# Fitting a minibinder to the aromatic surface of a Nif11 domain

How do you cover a surface where large, oily rings sit side by side with charged groups? This site on a bacterial Nif11 domain-containing protein mixes tryptophans and phenylalanines with arginines and an acidic loop. A binder has to shield the rings from water while leaving each charge either solvated or paired.

The target sequence: MPREAFERFRALVLREPELQARLRDVQESAAFLELVVRLGGERGCHFTSEEVRAVWQEARRAWFERWP

The starting minibinder, 86 residues long: MSKLVRELIEDIKKEVKKRLKKAESNDELEEEVKKAVEKVFKKRGVKINEKEKEKKFFYAINVIIAFQPGGPLEKTLEIMVEMLLN

Predicted complex (target, then binder):
Amino acid sequence: MPREAFERFRALVLREPELQARLRDVQESAAFLELVVRLGGERGCHFTSEEVRAVWQEARRAWFERWP
Amino acid sequence: MSKLVRELIEDIKKEVKKRLKKAESNDELEEEVKKAVEKVFKKRGVKINEKEKEKKFFYAINVIIAFQPGGPLEKTLEIMVEMLLN
Repeated sequence: MPREAFERFRALVLREPELQARLRDVQESAAFLELVVRLGGERGCHFTSEEVRAVWQEARRAWFERWP
Repeated sequence: MSKLVRELIEDIKKEVKKRLKKAESNDELEEEVKKAVEKVFKKRGVKINEKEKEKKFFYAINVIIAFQPGGPLEKTLEIMVEMLLN
């Protein structure tokens, strides 16, 4: 359920340069998680920082496993 | 994409591949990618724009991956290199 809310937010980020620009203004994990939760809430996409962390860690692991 | 960017990407792919054998956690993987990129730029004598360098690394390594997890590796690296050059 929260995974679906994050997927909706992800789709918005991919097509909204303003969201992308706001996401460039962080440099560490705690700030990143806080910002993502806040921006999601502004867009009606509700999830917790722990839910974002889980999706984020899964994506990072998958990305590193794809290196040639 | 420019010749320089393409060459930097290829060098980064090779350097990261060597370093991934050492990393045991996602935080270590992130740090090894950063070290690889810095080493490649230094080796080629190409300066990293130091303004907001940490934000650029964080965005390229963490934010892009979070929102485009299935995206092509080379596209992610292209974005990273372009941000570090500018």

All structures and binding outcomes here come from computed models of the complex, and none is measured. Each trial makes one swap in the parent, meaning the best design so far, and is compared with it. Swaps always refer to binder positions.

## The acidic loop and the nearby rings

Trial 1. The binder with F58S should, by prediction, bind the target far less avidly than the parent. Phe58, on the binder's third helix, lies along the target's Val26, Gln27, Glu28 and Ser29 and meets the ring of Phe32. With serine there, the complex cannot be modelled reliably. A small hydroxyl side chain probably cannot replace so broad a nonpolar surface. The swap is dropped.

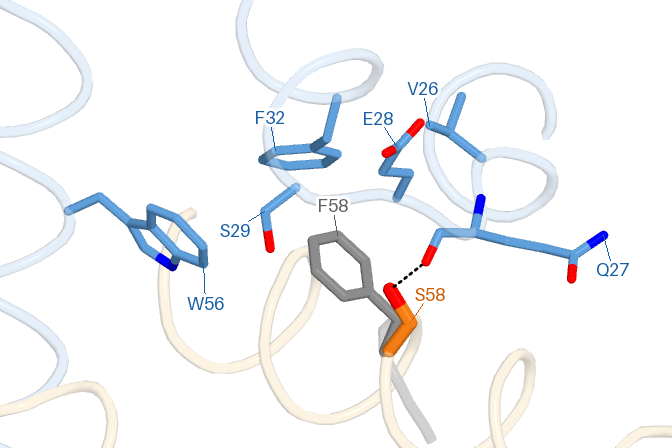
F58S beside target residues Val26 to Ser29 and Phe32, with the old side chain in gray, the new one in orange and the target's residues in blue. Each close-up shows one of several predicted models, with close polar atoms joined by dashes; the text goes by what most predictions agree on, which may be fewer bonds.

Trial 2. The L29Q variant is predicted to bind about as well as the parent. Leu29, on the binder's second helix, rests against the target's Phe64, and glutamine does the same. This contact apparently tolerates a polar tip on the side chain. The parent stays as it is.

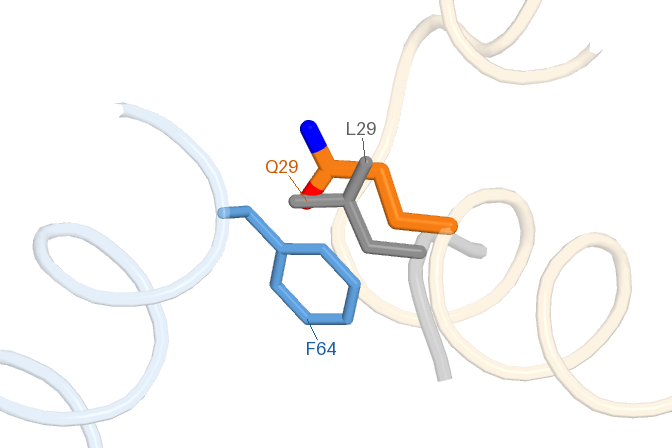
L29Q next to the target's Phe64.

Trial 3. Introducing A66M leaves the predicted affinity essentially unchanged. Ala66, near the end of the binder's third helix, touches the target's Phe32 and Trp56. Methionine also reaches Phe6, Val36 and Val52, and its backbone hydrogen-bonds to Arg10, but the binder's Asn62 loses its backbone hydrogen bond to target Trp56. The gains and costs may cancel, and alanine stays.

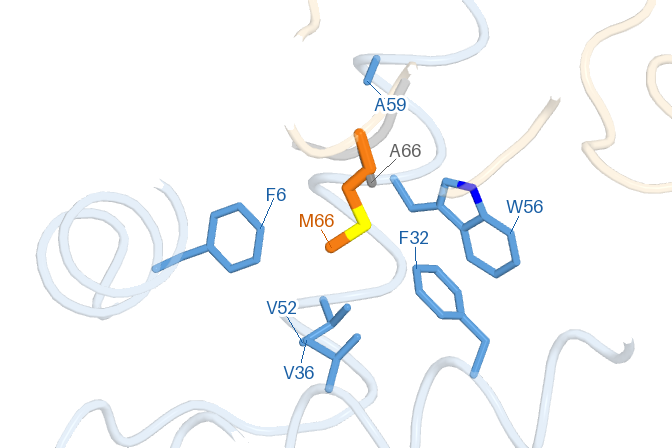
A66M among the target's Phe6, Phe32, Val36, Val52 and Trp56.

Trial 4. Consider K55Y, which is expected to worsen binding greatly. Lys55, on the binder's third helix, lies against Asp25 and Gln27 in the target's loop and forms a salt bridge with Asp25. The tyrosine variant yields no trustworthy arrangement of the two proteins. A bulky neutral ring is plausibly a poor substitute for a flexible cation beside an acidic loop. Lysine is kept.

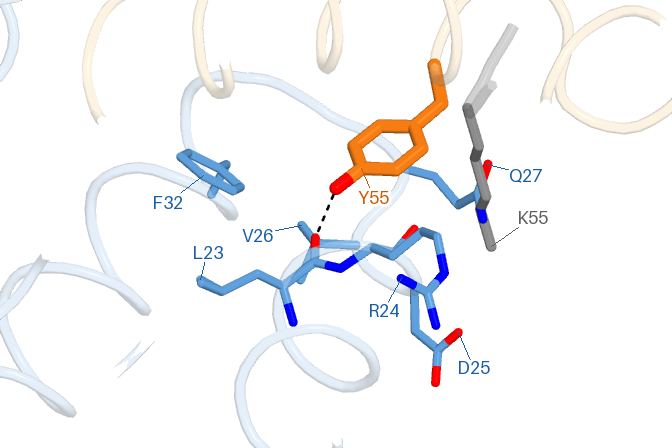
K55Y alongside target residues Leu23 to Gln27.

Trial 5. The binder with F58R is predicted to bind far less avidly than the parent. Phenylalanine's fit against the target's loop and Phe32 gives way to a model too uncertain to interpret. Arginine is large and might in principle pair with the target's Glu28, so size and complementary charge seem insufficient here. The swap is discarded.

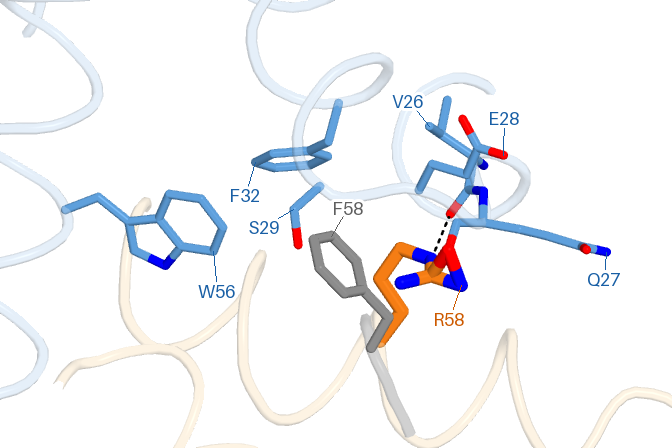
F58R with target residues Val26 to Ser29, Phe32 and Trp56.

## Along the target's tryptophan-rich helix and tail

Trial 6. The L29K variant binds the target better in the computed comparison. Like leucine, lysine leans on the target's Phe64, and the binder's Asn26 now joins it. Meanwhile binder Val33 leaves that ring, and target Trp56 loses both its contact with binder Ala66 and its backbone hydrogen bond with binder Asn62. Lysine can lay its carbon chain on a ring while keeping its charge in water, although these contacts do not clearly explain its advantage over leucine or glutamine. L29K enters the parent.

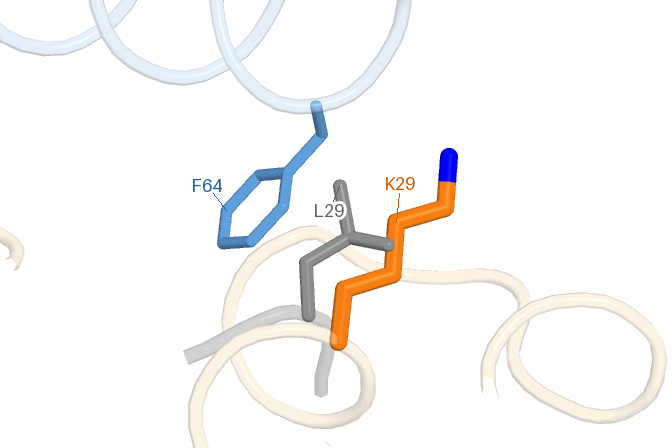
L29K next to the target's Phe64.

Trial 7. Introducing I65P increases the predicted affinity. Ile65, late in the binder's third helix, contacts the target's Ala59, Arg60 and Trp63. Proline retains only Trp63, and a backbone hydrogen bond from binder Phe67 to target Arg10 disappears. The contacts alone do not account for the gain, though proline's rigid ring may favor a useful backbone shape near the helix end. I65P is carried forward with L29K.

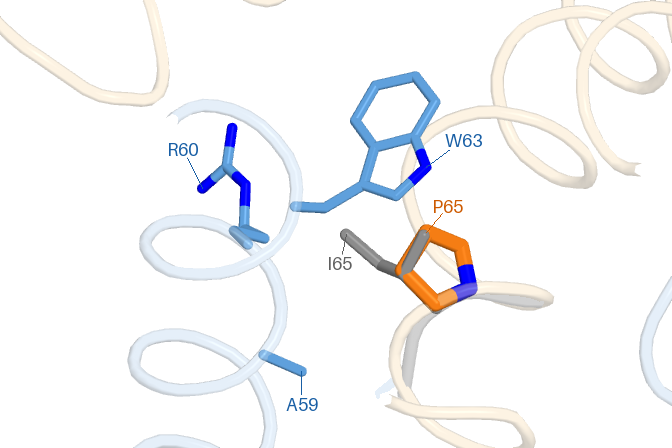
I65P facing the target's Ala59, Arg60 and Trp63.

Trial 8. Consider L73Y, which leaves modelled binding about where it is. Leu73, on the binder's fourth helix, sits against the target's Trp63 and Trp67. Tyrosine keeps both and extends to Arg66 and Pro68, while binder Val33 returns to target Phe64. Leucine may already cover the surface that matters, and it remains in the parent.

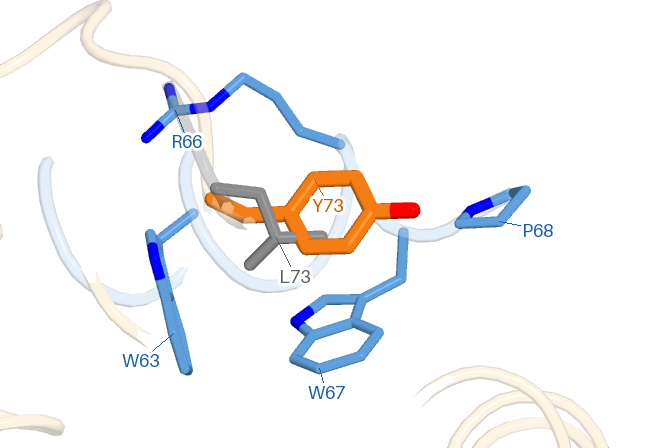
L73Y with the target's Trp63, Arg66, Trp67 and Pro68.

## Around the acidic loop and the target's first helices

Trial 9. The binder with F58Y is expected to bind less avidly than the parent. Tyrosine preserves most of phenylalanine's contacts, but trades packing against the target's Ser29 for a hydrogen bond to that residue's backbone. The new bond may not repay the cost of stripping water from the hydroxyl. Phenylalanine stays.

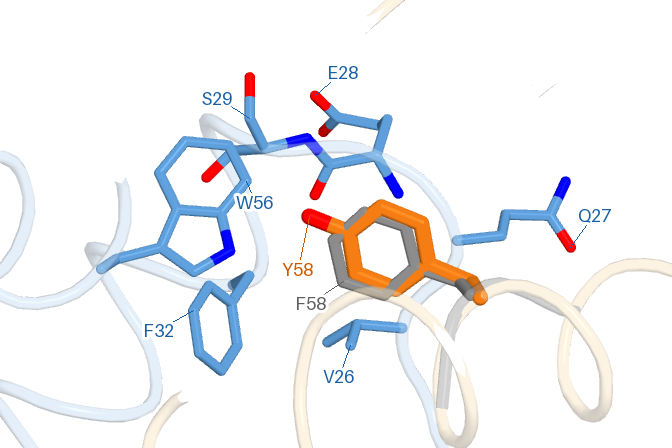
F58Y against target residues Val26 to Ser29 and Phe32.

Trial 10. The K55E variant is predicted to bind worse. Glutamate touches the target's Val26 and Gln27, but lysine's salt bridge to Asp25 is gone, and the binder's Glu54 slips off target Gln27. Together with the tyrosine result, this suggests that the acidic loop prefers a positive partner. The swap is not kept.

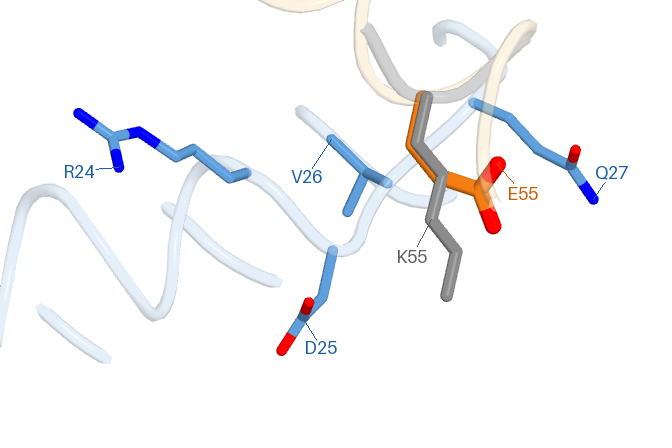
K55E near the target's Arg24, Asp25, Val26 and Gln27.

Trial 11. Introducing Q68M makes little difference to the computed affinity. Gln68, in the loop after the binder's third helix, touches the target's Leu14, as does methionine. Binder Ile61 gains contact with target Trp63, and binder Pro65 with target Ala59. A greasier partner for Leu14 seems to offer no advantage, so the parent is unchanged.

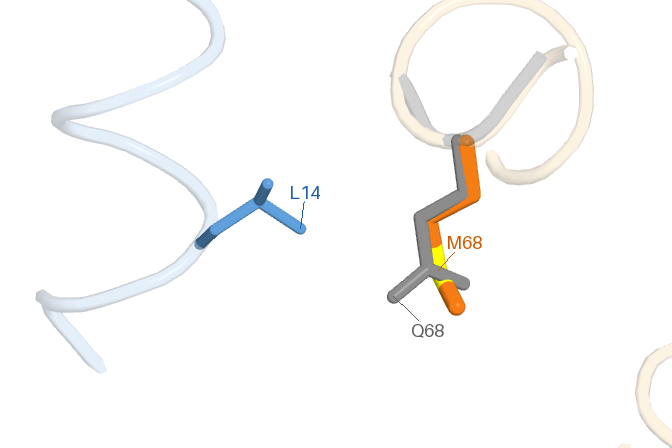
Q68M beside the target's Leu14.

Trial 12. Consider Y59I, which sharply worsens predicted binding. Tyr59, on the binder's third helix, spans the target's Leu23 and Arg24, whereas isoleucine reaches only Arg24. Binder Glu54 also loses target Gln27, although binder Ile61 gains target Trp63. A shorter, branched side chain probably cannot cover what the flat ring does. Tyrosine is retained.

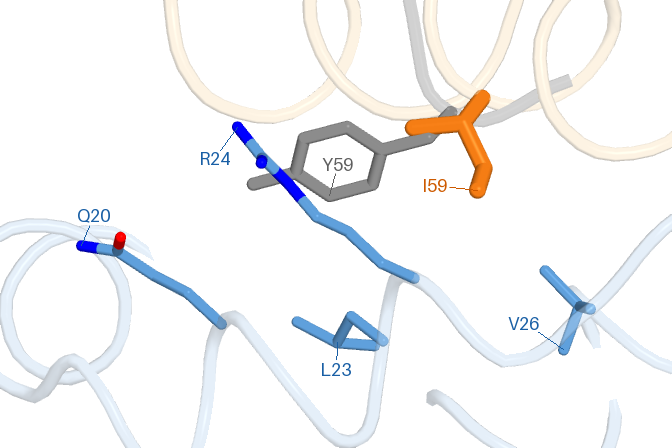
Y59I with the target's Gln20, Leu23, Arg24 and Val26.

## The aromatic center and its edges

Trial 13. The binder with I61F should bind less avidly than the parent, according to the models. Ile61, on the binder's third helix, only grazes the target's Trp63 and Phe64, while phenylalanine settles against Trp63. Binder Glu30 and Val33 gain contact with target Phe64 and Trp67, respectively, and binder Pro69 makes a backbone hydrogen bond to target Arg66. However, binder Glu54 leaves target Gln27. The ring may shift the overall fit, but the cause is unclear. Isoleucine stays.

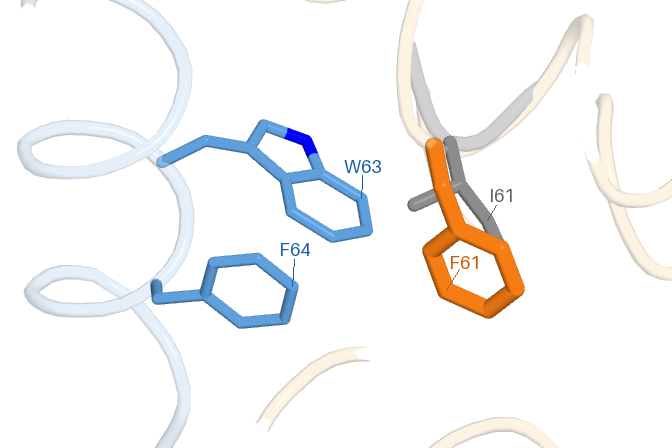
I61F beside the target's Trp63 and Phe64.

Trial 14. The A66V variant is predicted to bind better. In the current parent, binder Ala66 offers just a backbone hydrogen bond to the target's Arg10. Valine keeps that bond and nestles against the target's Phe6, Phe32 and Trp56. Binder Pro65 gains target Ala59, while binder Val63 loses target Leu23. A compact branch seems to fill this aromatic pocket more usefully than a long, flexible methionine, although that swap was made in a different parent. A66V joins L29K and I65P.

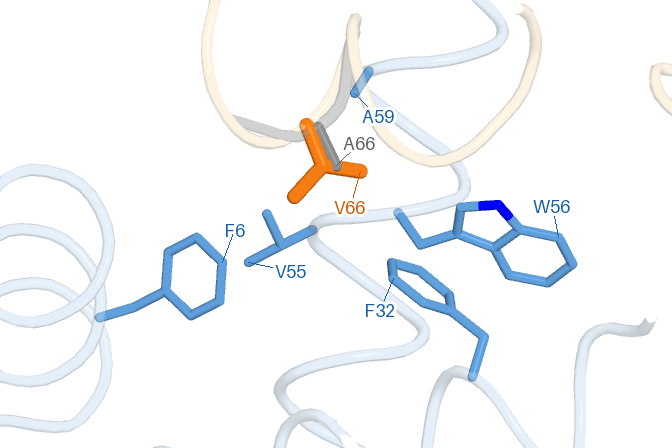
A66V among the target's Phe6, Phe32, Val55, Trp56 and Ala59.

Trial 15. Introducing L77F decreases the predicted affinity. Leu77, on the binder's fourth helix, contacts the target's Trp67, and phenylalanine adds Trp63. Binder Lys13 also gains target Trp67, while binder Glu54 loses target Gln27. Extra bulk beside the tryptophans may disturb the seating elsewhere. The parent keeps leucine.

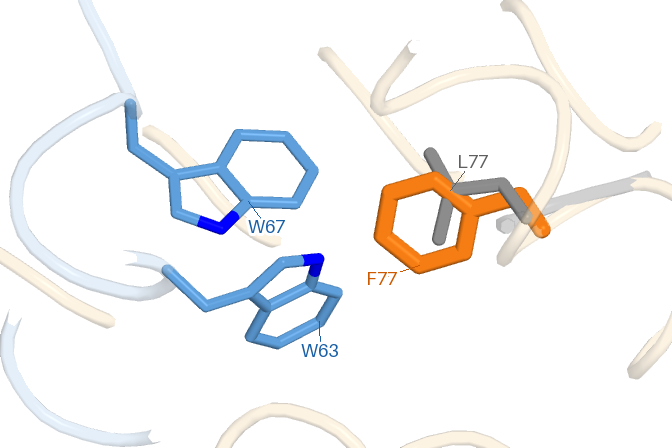
L77F next to the target's Trp63 and Trp67.

Trial 16. Consider I61L, which is expected to leave binding much the same. Binder Ile61 now rests on the target's Trp63, and leucine does likewise, while binder Asn26 loses contact with target Phe64. The two equally sized aliphatic side chains appear interchangeable here, and the parent stands.

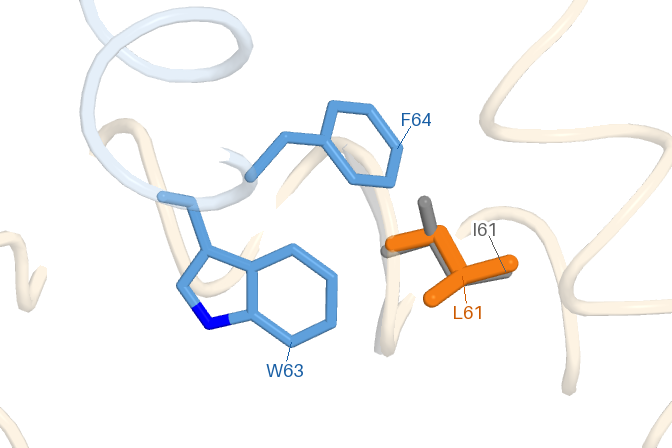
I61L beside the target's Trp63 and Phe64.

Trial 17. The binder with F58H is predicted to bind less avidly than the parent. Histidine holds on to the target's Gln27, Glu28 and Phe32 but lets go of Val26 and Ser29, and binder Glu54 loses Gln27. A smaller, more polar ring seems only a partial substitute for phenylalanine, which is kept.

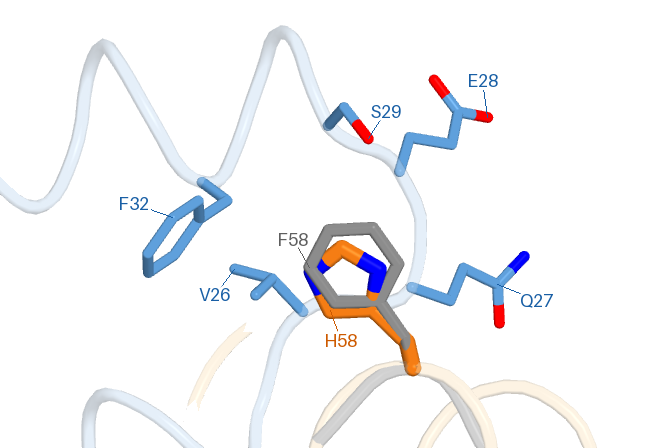
F58H against target residues Val26 to Ser29 and Phe32.

Trial 18. The N62Q variant is computed to bind far worse. Asn62, on the binder's third helix, hydrogen-bonds to the target's Trp56 and Arg60 and lies against Trp56. Glutamine preserves all this and also presses on Arg60, while binder Gly71 loses its backbone hydrogen bond to target Arg66. The extra methylene may crowd a closely spaced site, though the contacts hardly explain so large a drop. Asparagine remains.

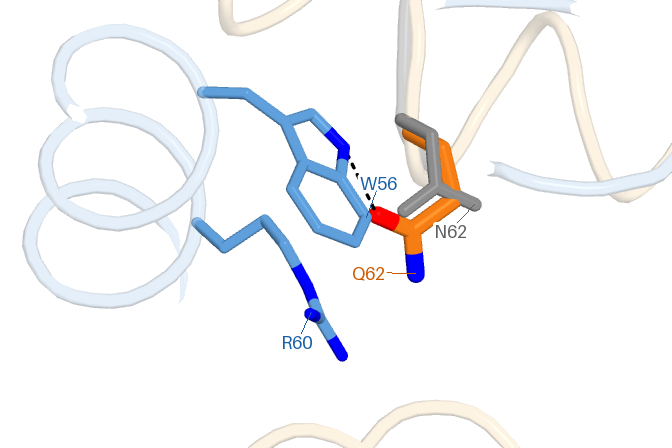
N62Q with the target's Trp56 and Arg60.

Trial 19. Introducing V16G increases the predicted affinity. Val16, on the binder's first helix, contacts the target's Trp67, which glycine scarcely brushes. Yet binder Ile12 now reaches that tryptophan, and binder Val33 meets both it and target Trp63. Removing a side chain plausibly lets its neighbors close in around the rings, even though glycine usually destabilizes a helix. V16G is kept.

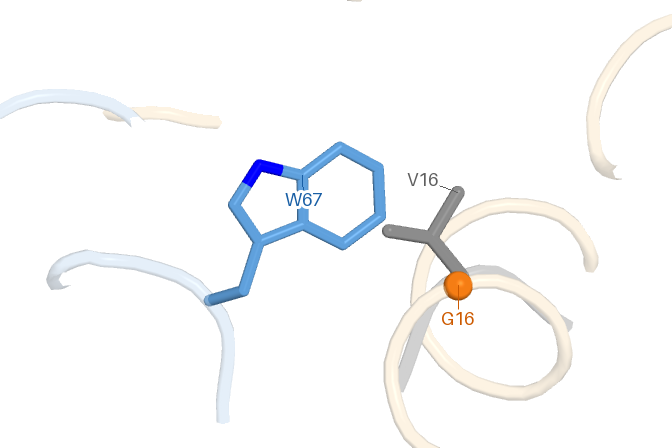
V16G beside the target's Trp67.

## What this surface wants from a binder

The best design of the series combines V16G, L29K, I65P and A66V, and it is predicted to bind far better than the start, with a confidently modelled interface.

Its sequence: MSKLVRELIEDIKKEGKKRLKKAESNDEKEEEVKKAVEKVFKKRGVKINEKEKEKKFFYAINVIPVFQPGGPLEKTLEIMVEMLLN

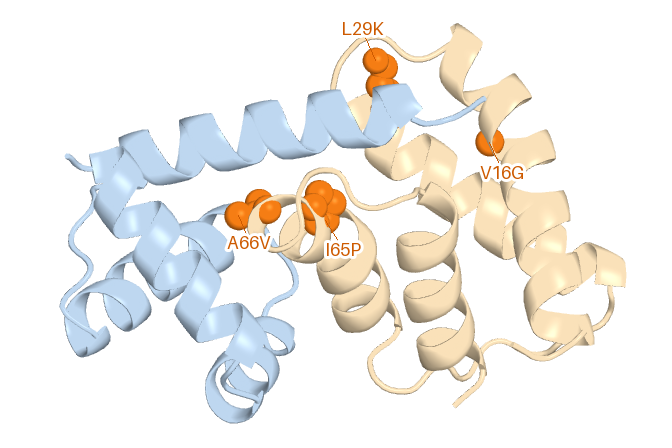
The whole final complex, with the target in pale blue, the binder in pale orange and the side chains that differ from the start as orange spheres.

The binder's third helix carries much of the interface. Facing the target's acidic loop and its flanks, the predictions favor a positive lysine at binder position 55, phenylalanine at 58 and tyrosine at 59. Toward the center they favor a short, hydrogen-bonding asparagine at 62, proline at 65 and a compact valine at 66. Binder Phe67 sits in a broad hydrophobic patch that includes the target's Phe6, Phe9 and Phe32, though no swap tests its importance.

Around the target's Trp63, Phe64 and Trp67, the predictions favor leaving the rings room, with glycine at binder position 16, lysine at 29 and aliphatic side chains at 61 and 77. Binder positions 68 and 73 tolerate the alternatives tried. The models argue against added polarity at 58, losing the positive charge at 55, trading the ring at 59 for a short branch, lengthening the side chain at 62, and placing phenylalanine at 61 or 77, even where a swap brings new contacts.